# Mutating a minibinder against a Spirochaetales DNA methyltransferase

The surface this binder covers on its target, a DNA methyltransferase from Spirochaetales, consists mainly of an arginine-rich helix and a nearby loop bearing a leucine and a pair of glutamates. The target sequence may represent a single domain of the enzyme. All structures and binding outcomes here are computed, and none is measured.

Target sequence: MSTPSTMAVVDCVRAIPPGRVASYGSIAAMSGNPSGASGARQVARILHSMSRTHNLPWWRVVKKDGSIALSEEGGLDLQRQLLEEEGVAFMEGGRVDMEEFGFY

Starting binder sequence: METKAQKIFRIMQDLKLELAKKHGLPEEYYEKIKAAFEKLYPKVDPDMTPDDVLMPVDFAFYRYFGEGVEIDLDELSALSEELFEKALAAAQ

A model of the two together, with the target as the first chain:
Amino acid sequence: MSTPSTMAVVDCVRAIPPGRVASYGSIAAMSGNPSGASGARQVARILHSMSRTHNLPWWRVVKKDGSIALSEEGGLDLQRQLLEEEGVAFMEGGRVDMEEFGFY
Amino acid sequence: METKAQKIFRIMQDLKLELAKKHGLPEEYYEKIKAAFEKLYPKVDPDMTPDDVLMPVDFAFYRYFGEGVEIDLDELSALSEELFEKALAAAQ
Repeated sequence: MSTPSTMAVVDCVRAIPPGRVASYGSIAAMSGNPSGASGARQVARILHSMSRTHNLPWWRVVKKDGSIALSEEGGLDLQRQLLEEEGVAFMEGGRVDMEEFGFY
Repeated sequence: METKAQKIFRIMQDLKLELAKKHGLPEEYYEKIKAAFEKLYPKVDPDMTPDDVLMPVDFAFYRYFGEGVEIDLDELSALSEELFEKALAAAQ
């Protein structure tokens, strides 16, 4: 059984609208997990465990500085493409402007 | 020569593969995780922080492990934190 904090993470990720992003840490804080590095790691684990089975918008989750995390699965080009199709712009250096596009 | 970031990655990947074997992960999923680690290892940048290194390890691991083994995700996550601390200590 998933804890309430696990399902809260799922709900917070699902709530991110098209054209917006959230950081792993901000999702942790919104879901009742610690907002520090530990909580961000937990969000990442939940996201990668449950995105396929729960149809989560995994591409809308980025690092605190707006950069895309290294991943075998999605690659930098795929996640960026999906975000750009939703109207999210990338700044020089491949970072999303979290002040403009950040949801939480 | 292996960087500190690559050493942390390698230690974490080995611990995660051992964890998968301990929990009886079917060979098909085990091989997918192992292949993902081999693909990611050369991409580990020397400037990555330990947290930046852990994230791709857990992405590859958690993608396949939960499909092959029945385990409480919170229990698996607690074990992952324990292994992370071990990897940090071993990489010193």

The binder has 92 residues. Its helix 2 lies against the target's loop at Leu70 to Glu72, helix 4 follows the target's helix from Arg41 to Ser49, and helix 3 touches both. Every mutation is made in the binder, on the running best, which is initially the starting design.

## Lys39→Glu + Arg63→Phe + Glu67→Gln

Binder Lys39 grazes the target's Glu72. Arg63 forms a salt bridge with the target's Glu73 while sitting near the like-charged Arg52, which pairs with binder Glu67. Following these mutations, predicted binding is greatly reduced.

The variant has no reliable pose. Losing the charges behind both salt bridges is a plausible cause, though the mutations cannot be judged separately.

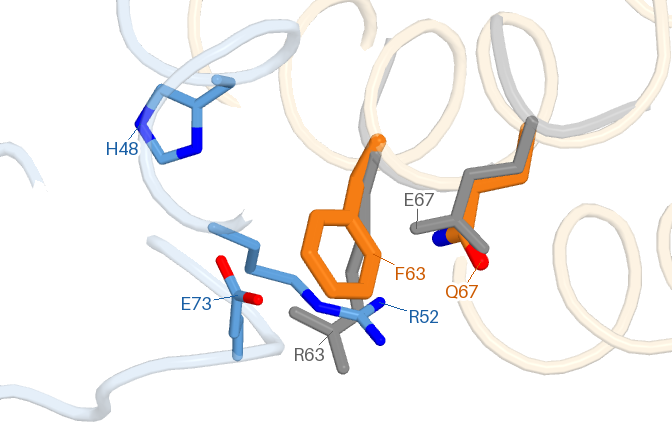
Arg63→Phe and Glu67→Gln laid onto the earlier pose near target His48, Arg52 and Glu73, with old side chains gray, new ones orange and target residues blue. In every panel, a dashed line is a polar contact in that particular model; some don't hold up in repeat predictions, and the text doesn't count them.

## Asp58→Glu

Asp58, in binder helix 3, lies against the target's Arg45 and forms a salt bridge with it. When you put glutamate here, predicted affinity holds about level.

Glu58 keeps both interactions, while binder Met55 loses target Ala69 and binder Leu73 loses target Ile46. The site seems to tolerate a longer side chain that keeps the charge. The mutation is not carried forward.

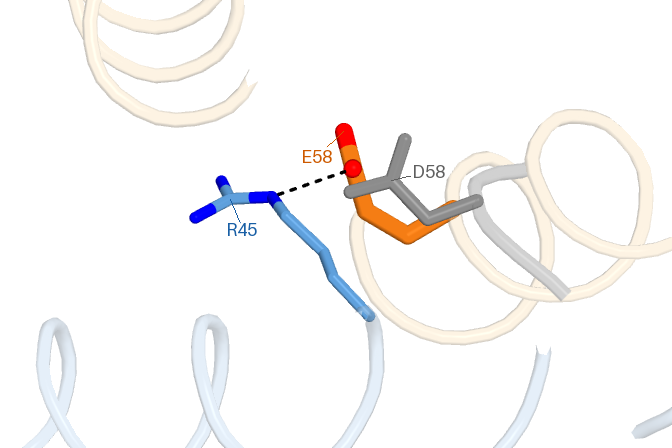
Asp58→Glu beside target Arg45.

## Phe59→Leu + Leu73→Ala + Glu81→Ile

Binder Phe59 sits among the target's Tyr24, Ala44, His48, Ala69 and Ser71. In helix 4, Leu73 touches target Ile46 and Ser49, and Glu81 pairs with target Arg41 and Arg45. Judged against the running best, this variant's modeled hold is far looser.

Its placement is uncertain. Two hydrophobic side chains shrink and an acid disappears, and any of these changes could contribute.

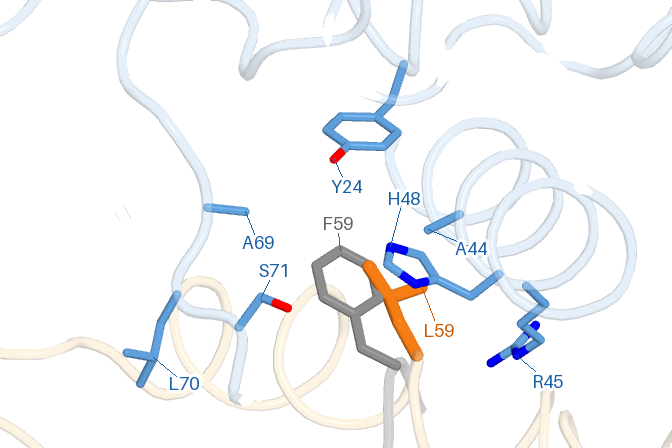
Phe59→Leu laid onto the earlier pose among target Tyr24, Ala44, His48 and Ala69.

## Leu40→Tyr + Ser77→Ala + Phe84→Leu

Binder Leu40 rests on the target's Leu70, Ser71 and Glu72, Ser77 hydrogen-bonds to target Gln42, and Phe84 lies against target Arg41. Swap in all three and the design ends up a much weaker binder in the prediction.

No dependable complex emerges. Tyrosine may fit the loop poorly, alanine cannot make the side-chain hydrogen bond, and leucine offers arginine no aromatic face, but the share of each is unknown.

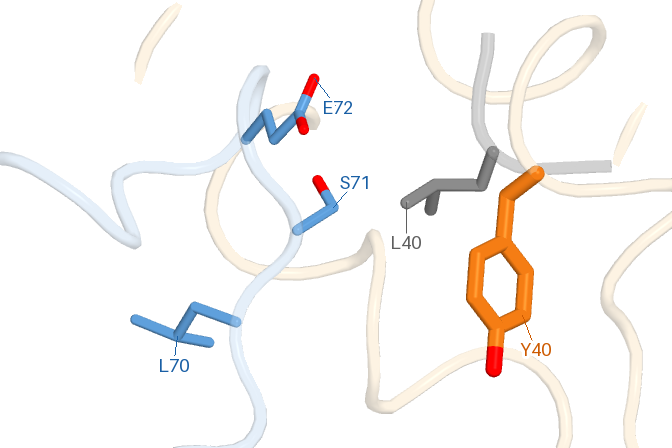
Leu40→Tyr beside target Leu70, Ser71 and Glu72.

## Asp51→Tyr + Glu67→Lys + Phe84→Tyr

Binder Asp51 and Glu67 form salt bridges with the target's Arg41 and Arg52, respectively, and Phe84 also touches Arg41. The modeling suggests that this combination, versus the running best, loosens binding sharply.

The model cannot place the variant with confidence. Removing one acid and reversing the charge of another probably suits this positive surface badly, although Tyr84 may also play a part.

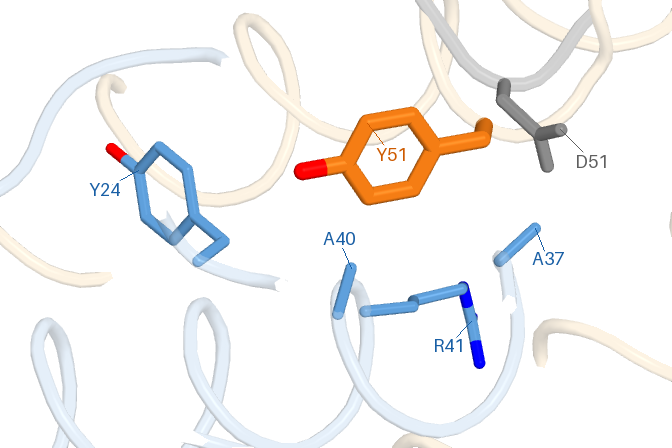
Asp51→Tyr near target Tyr24, Ala37, Ala40 and Arg41.

## Glu81→Met

Glu81, in binder helix 4, bridges the target's Arg41 and Arg45 and also lies along the Arg45 side chain. In the methionine mutant, predicted binding is greatly diminished.

There is no trustworthy pose to inspect. Methionine is similarly long and flexible but uncharged, so this single mutation points to the carboxylate as the feature that matters.

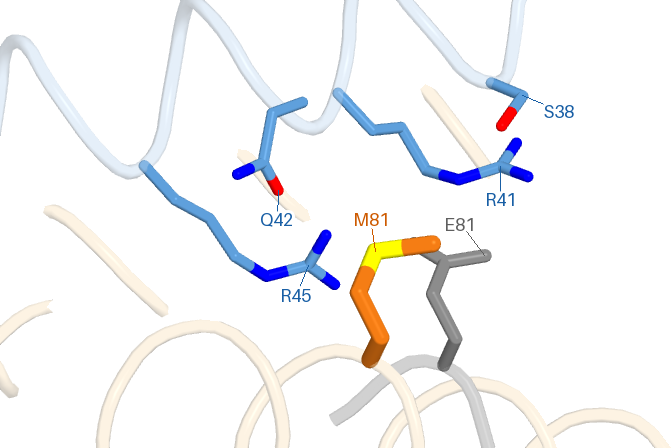
Glu81→Met near target Ser38, Arg41, Gln42 and Arg45.

## Glu81→Phe

The same binder glutamate, paired with target Arg41 and Arg45, now gives way to an aromatic ring. Following Glu81→Phe, computed binding falls steeply.

Again the pose is unresolved. Aromatic rings can stack against arginine, but here that apparently cannot substitute for a negative charge.

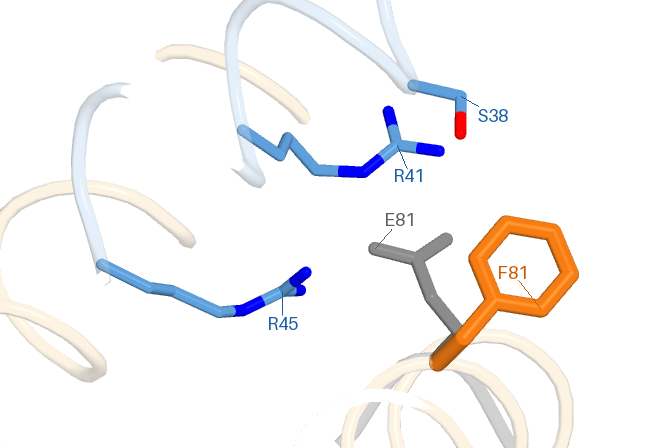
Glu81→Phe laid onto the earlier pose near target Ser38, Arg41 and Arg45.

## Leu40→Ser + Phe59→Tyr + Asp74→Glu

Binder Leu40 covers the target's loop at Leu70 to Glu72, and Phe59 sits between target Tyr24, His48 and their neighbors. Asp74 only brushes the target's N-terminus and Gln42. When you put these mutations into the binder, predicted affinity falls.

The variant lacks a reliable placement. Serine gives up hydrophobic surface and tyrosine adds a hydroxyl in close quarters, so either could be costly, and Glu74 cannot be excluded.

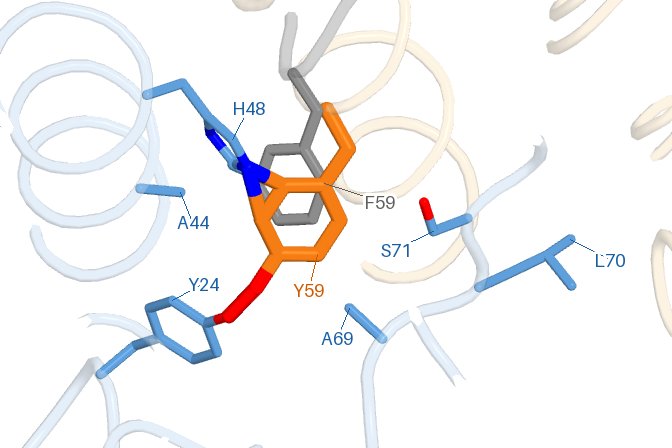
Phe59→Tyr among target Tyr24, Ala44, His48, Ala69 and Ser71.

## Leu73→Trp

Leu73, in binder helix 4, contacts the target's Ile46 and Ser49. Judged against the running best, the tryptophan variant's predicted hold is neither appreciably firmer nor looser.

Trp73 keeps Ser49 and trades Ile46 for Arg45, while binder Glu81 stops packing against Arg45. There appears to be room for a large ring, with gains and losses roughly canceling. Leucine stays for the next design.

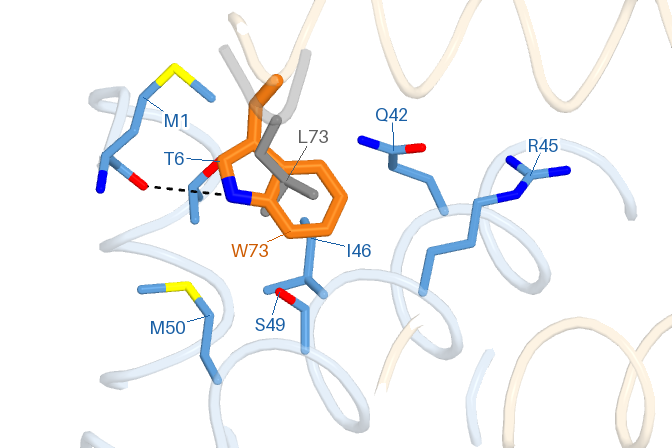
Leu73→Trp near target Arg45, Ile46 and Ser49.

## Ala36→Asp + Leu73→Ala + Glu81→Ala

Binder Ala36 touches the target's Glu72, Leu73 meets target Ile46 and Ser49, and Glu81 pairs with target Arg41 and Arg45. Swap in this set and the binder is expected to end up far weaker.

No clear pose is found. Given the single mutations at binder position 81, losing that acid may be enough. An aspartate facing Glu72 and a smaller side chain at 73 could add to the cost.

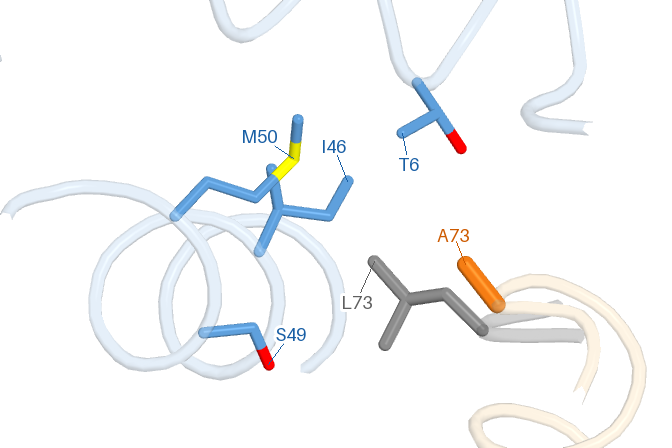
Leu73→Ala laid onto the earlier pose near target Thr6, Ile46, Ser49 and Met50.

## Lys43→Ile + Phe59→Tyr

Lys43, in binder helix 2, leans on the target's Leu70, while Phe59 contacts target Tyr24, Ala44, His48, Ala69 and Ser71. The modeling suggests that this pair loosens binding relative to the running best.

The complex is too uncertain to yield contacts. Both designs containing Tyr59 fare worse, which hints at limited room there, but neither tests it alone.

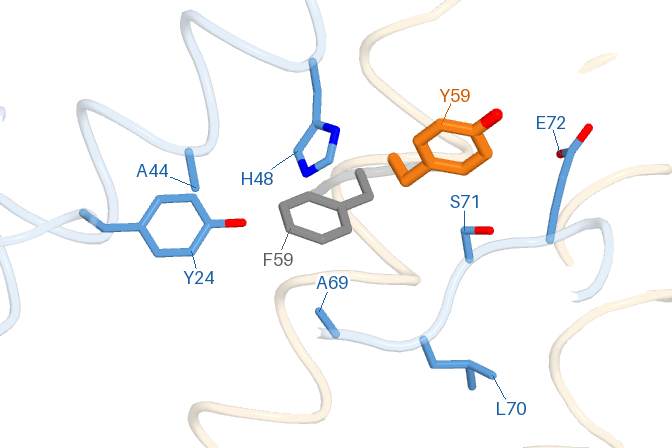
Phe59→Tyr near target Tyr24, His48 and the loop from Ala69 to Glu72.

## Leu40→Asn

Leu40, in binder helix 2, lies across the target's Leu70, Ser71 and Glu72. In the asparagine mutant, computed binding is severely diminished.

The binder has no well-defined position. Asparagine is close to leucine in size but polar, suggesting that this spot needs nonpolar packing, whether against Leu70 or within the binder. The designs with tyrosine and serine here are consistent with that reading.

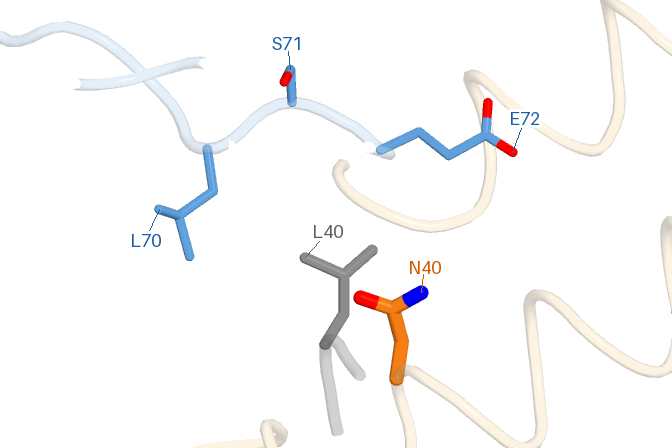
Leu40→Asn beside target Leu70, Ser71 and Glu72.

## Tyr62→Asn

Tyr62, in binder helix 3, rests against the target's Arg45 and His48. Following Tyr62→Asn, predicted binding is essentially unaltered.

Asn62 exchanges that packing for a hydrogen bond to target Ser49, and binder Ser80 loses contact with Arg45. The new polar bond may offset the missing ring. The mutation is not kept.

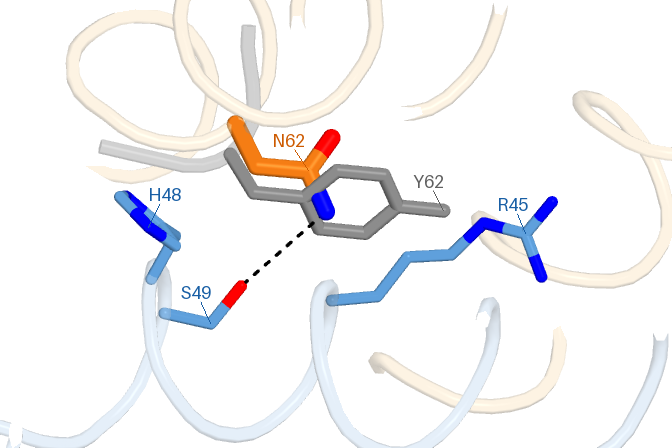
Tyr62→Asn near target Arg45, His48 and Ser49.

## Asp72→Glu + Phe84→Asp

Asp72, in a binder loop, makes only glancing contact with the target's Met1, and Phe84 covers target Arg41. When you put both mutations into the binder, modeled affinity drops.

No convincing pose results. An extra acid near Arg41 might seem attractive, but the ring's packing may be worth more. The accompanying loop mutation leaves that unsettled.

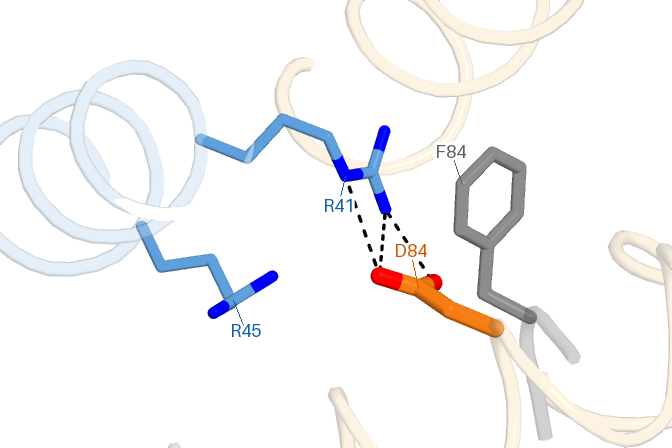
Phe84→Asp near target Arg41 and Arg45.

## Phe59→Gly

Phe59, in binder helix 3, reaches the target's Tyr24, Ala44, His48, Ala69 and Ser71, and glycine removes its side chain entirely. Judged against the running best, the variant's predicted hold is far firmer, and it becomes the new running best.

Gly59 only skims target His48, and binder Ser80 loses its contact with target Arg45, so the contacts do not explain the gain. One possibility is that a bulky side chain here keeps the rest of the helix from seating well. That would fit the designs with leucine and tyrosine, which both retain bulk, although they carry other mutations too.

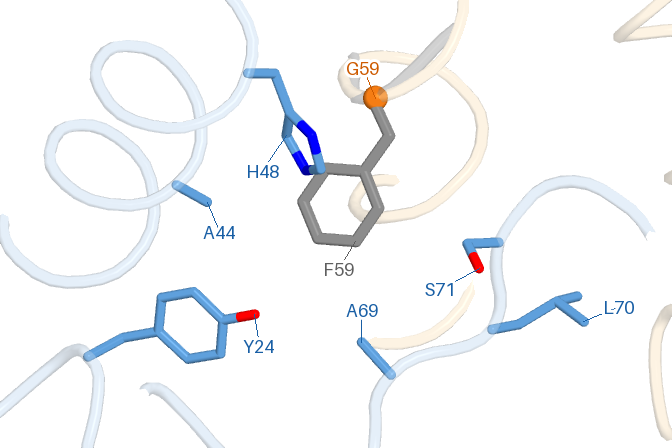
Phe59→Gly among target Tyr24, Ala44, His48, Ala69 and Ser71.

## Val44→Ala + Met55→Thr + Ser77→Ile

In the Gly59 binder, Val44 lightly touches the target's Leu70, Met55 reaches target Tyr24, Ala44 and Ala69, and Ser77 hydrogen-bonds to target Gln42. Swap in these mutations and the predicted result is a much weaker binder.

The pose becomes unreliable. Threonine lacks methionine's reach and isoleucine lacks serine's hydroxyl, both plausible costs, but no mutation is isolated.

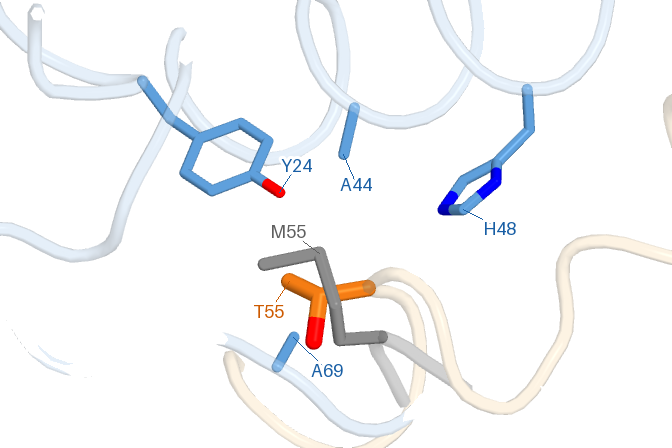
Met55→Thr near target Tyr24, Ala44, His48 and Ala69.

## Tyr62→Phe + Leu73→Phe + Ser77→Asn

In the running best, binder Tyr62 lies on the target's Arg45 and His48, Leu73 touches target Ile46, and Ser77 bonds to target Gln42. The modeled complex suggests that this combination tightens binding, and all three mutations are carried forward.

Phe62 keeps Arg45 but loses His48, Phe73 contacts both Arg45 and Ile46, and Asn77 lies against Gln42 while hydrogen-bonding to Arg45. Binder Lys16 also comes near Arg45, a like-charge approach that is evidently tolerated. Enclosing this arginine with rings and a polar partner may account for the gain, which belongs to the set as a whole.

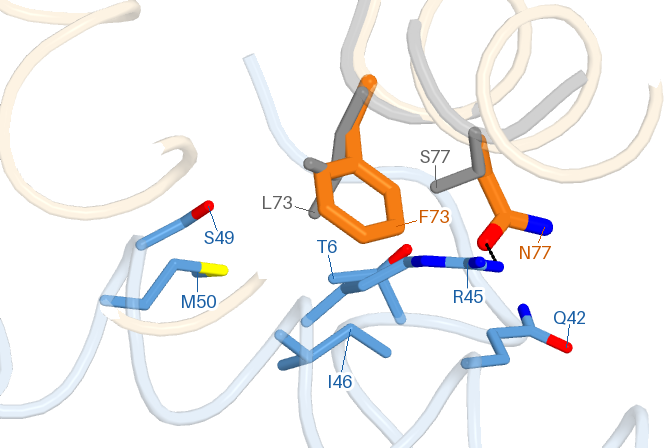
Leu73→Phe and Ser77→Asn near target Gln42, Arg45, Ile46 and Ser49.

## Gly66→Tyr + Asp72→Pro

Gly66, in binder helix 3, has no lasting contact with the target, and the loop residue Asp72 just grazes target Met1. In the double mutant, predicted binding is enhanced, making it the new running best.

Tyr66 settles against target Ser49, and binder Phe62 gains contacts with target His48 and Ser49. Pro72 makes no consistent target contact. The tyrosine may extend the interface while the proline stiffens the loop before helix 4, but their effects are not separated.

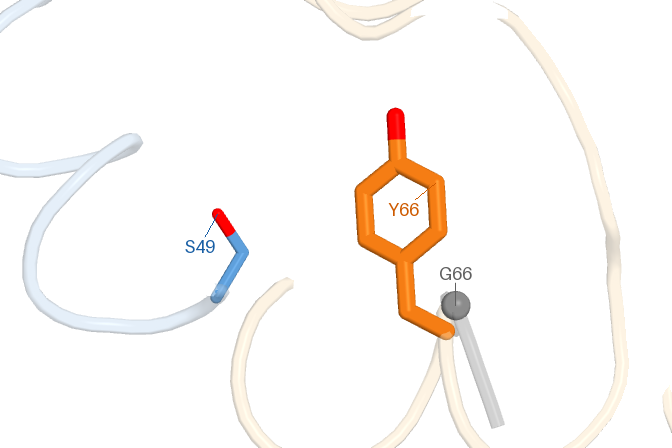
Gly66→Tyr beside target Ser49.

## The best design

The best design carries Phe59→Gly + Tyr62→Phe + Gly66→Tyr + Asp72→Pro + Leu73→Phe + Ser77→Asn. It is predicted to bind far better than the starting design, and its interface is modeled with confidence.

Final binder sequence: METKAQKIFRIMQDLKLELAKKHGLPEEYYEKIKAAFEKLYPKVDPDMTPDDVLMPVDGAFFRYFYEGVEIPFDELNALSEELFEKALAAAQ

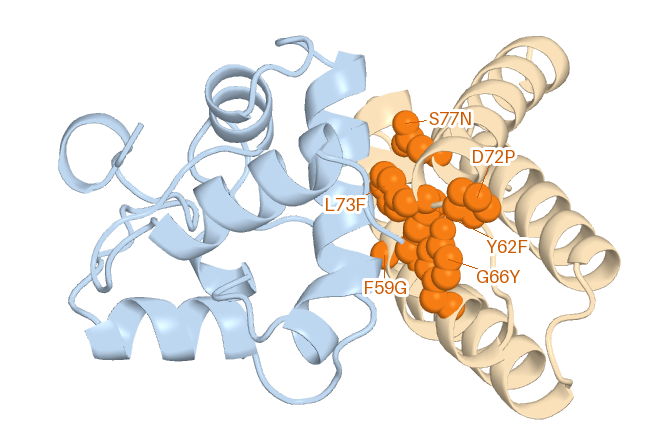
The whole final complex, with the target pale blue, the binder pale orange and side chains that differ from the start as orange spheres.

## What this target wants from a binder

The predictions favor acids facing the target's arginines. The evidence is clearest for binder Glu81, which pairs with Arg41 and Arg45. Binder Asp51 also meets Arg41, position 58 accepts either acid opposite Arg45, and Glu67 meets Arg52. Further salt bridges in the best design join binder Asp52 to target Lys63 and binder Arg63 to target Glu72.

Around those charges, the favored design places aromatic rings at binder positions 62, 66, 73 and 84 along the target's helix, with Asn77 bonding to target Arg45. Most of this support comes from combinations, and positions 62 and 73 tolerate other residues. Nonpolar side chains cover the other side, with binder Leu40, Met48 and Pro56 on target Leu70 and binder Met55 on target Tyr24 and Ala69.

At binder position 59, the predictions strongly favor glycine over phenylalanine, despite the ring's extensive contacts. The features to avoid are bulk at that position, an uncharged residue at 81 and a polar residue at 40.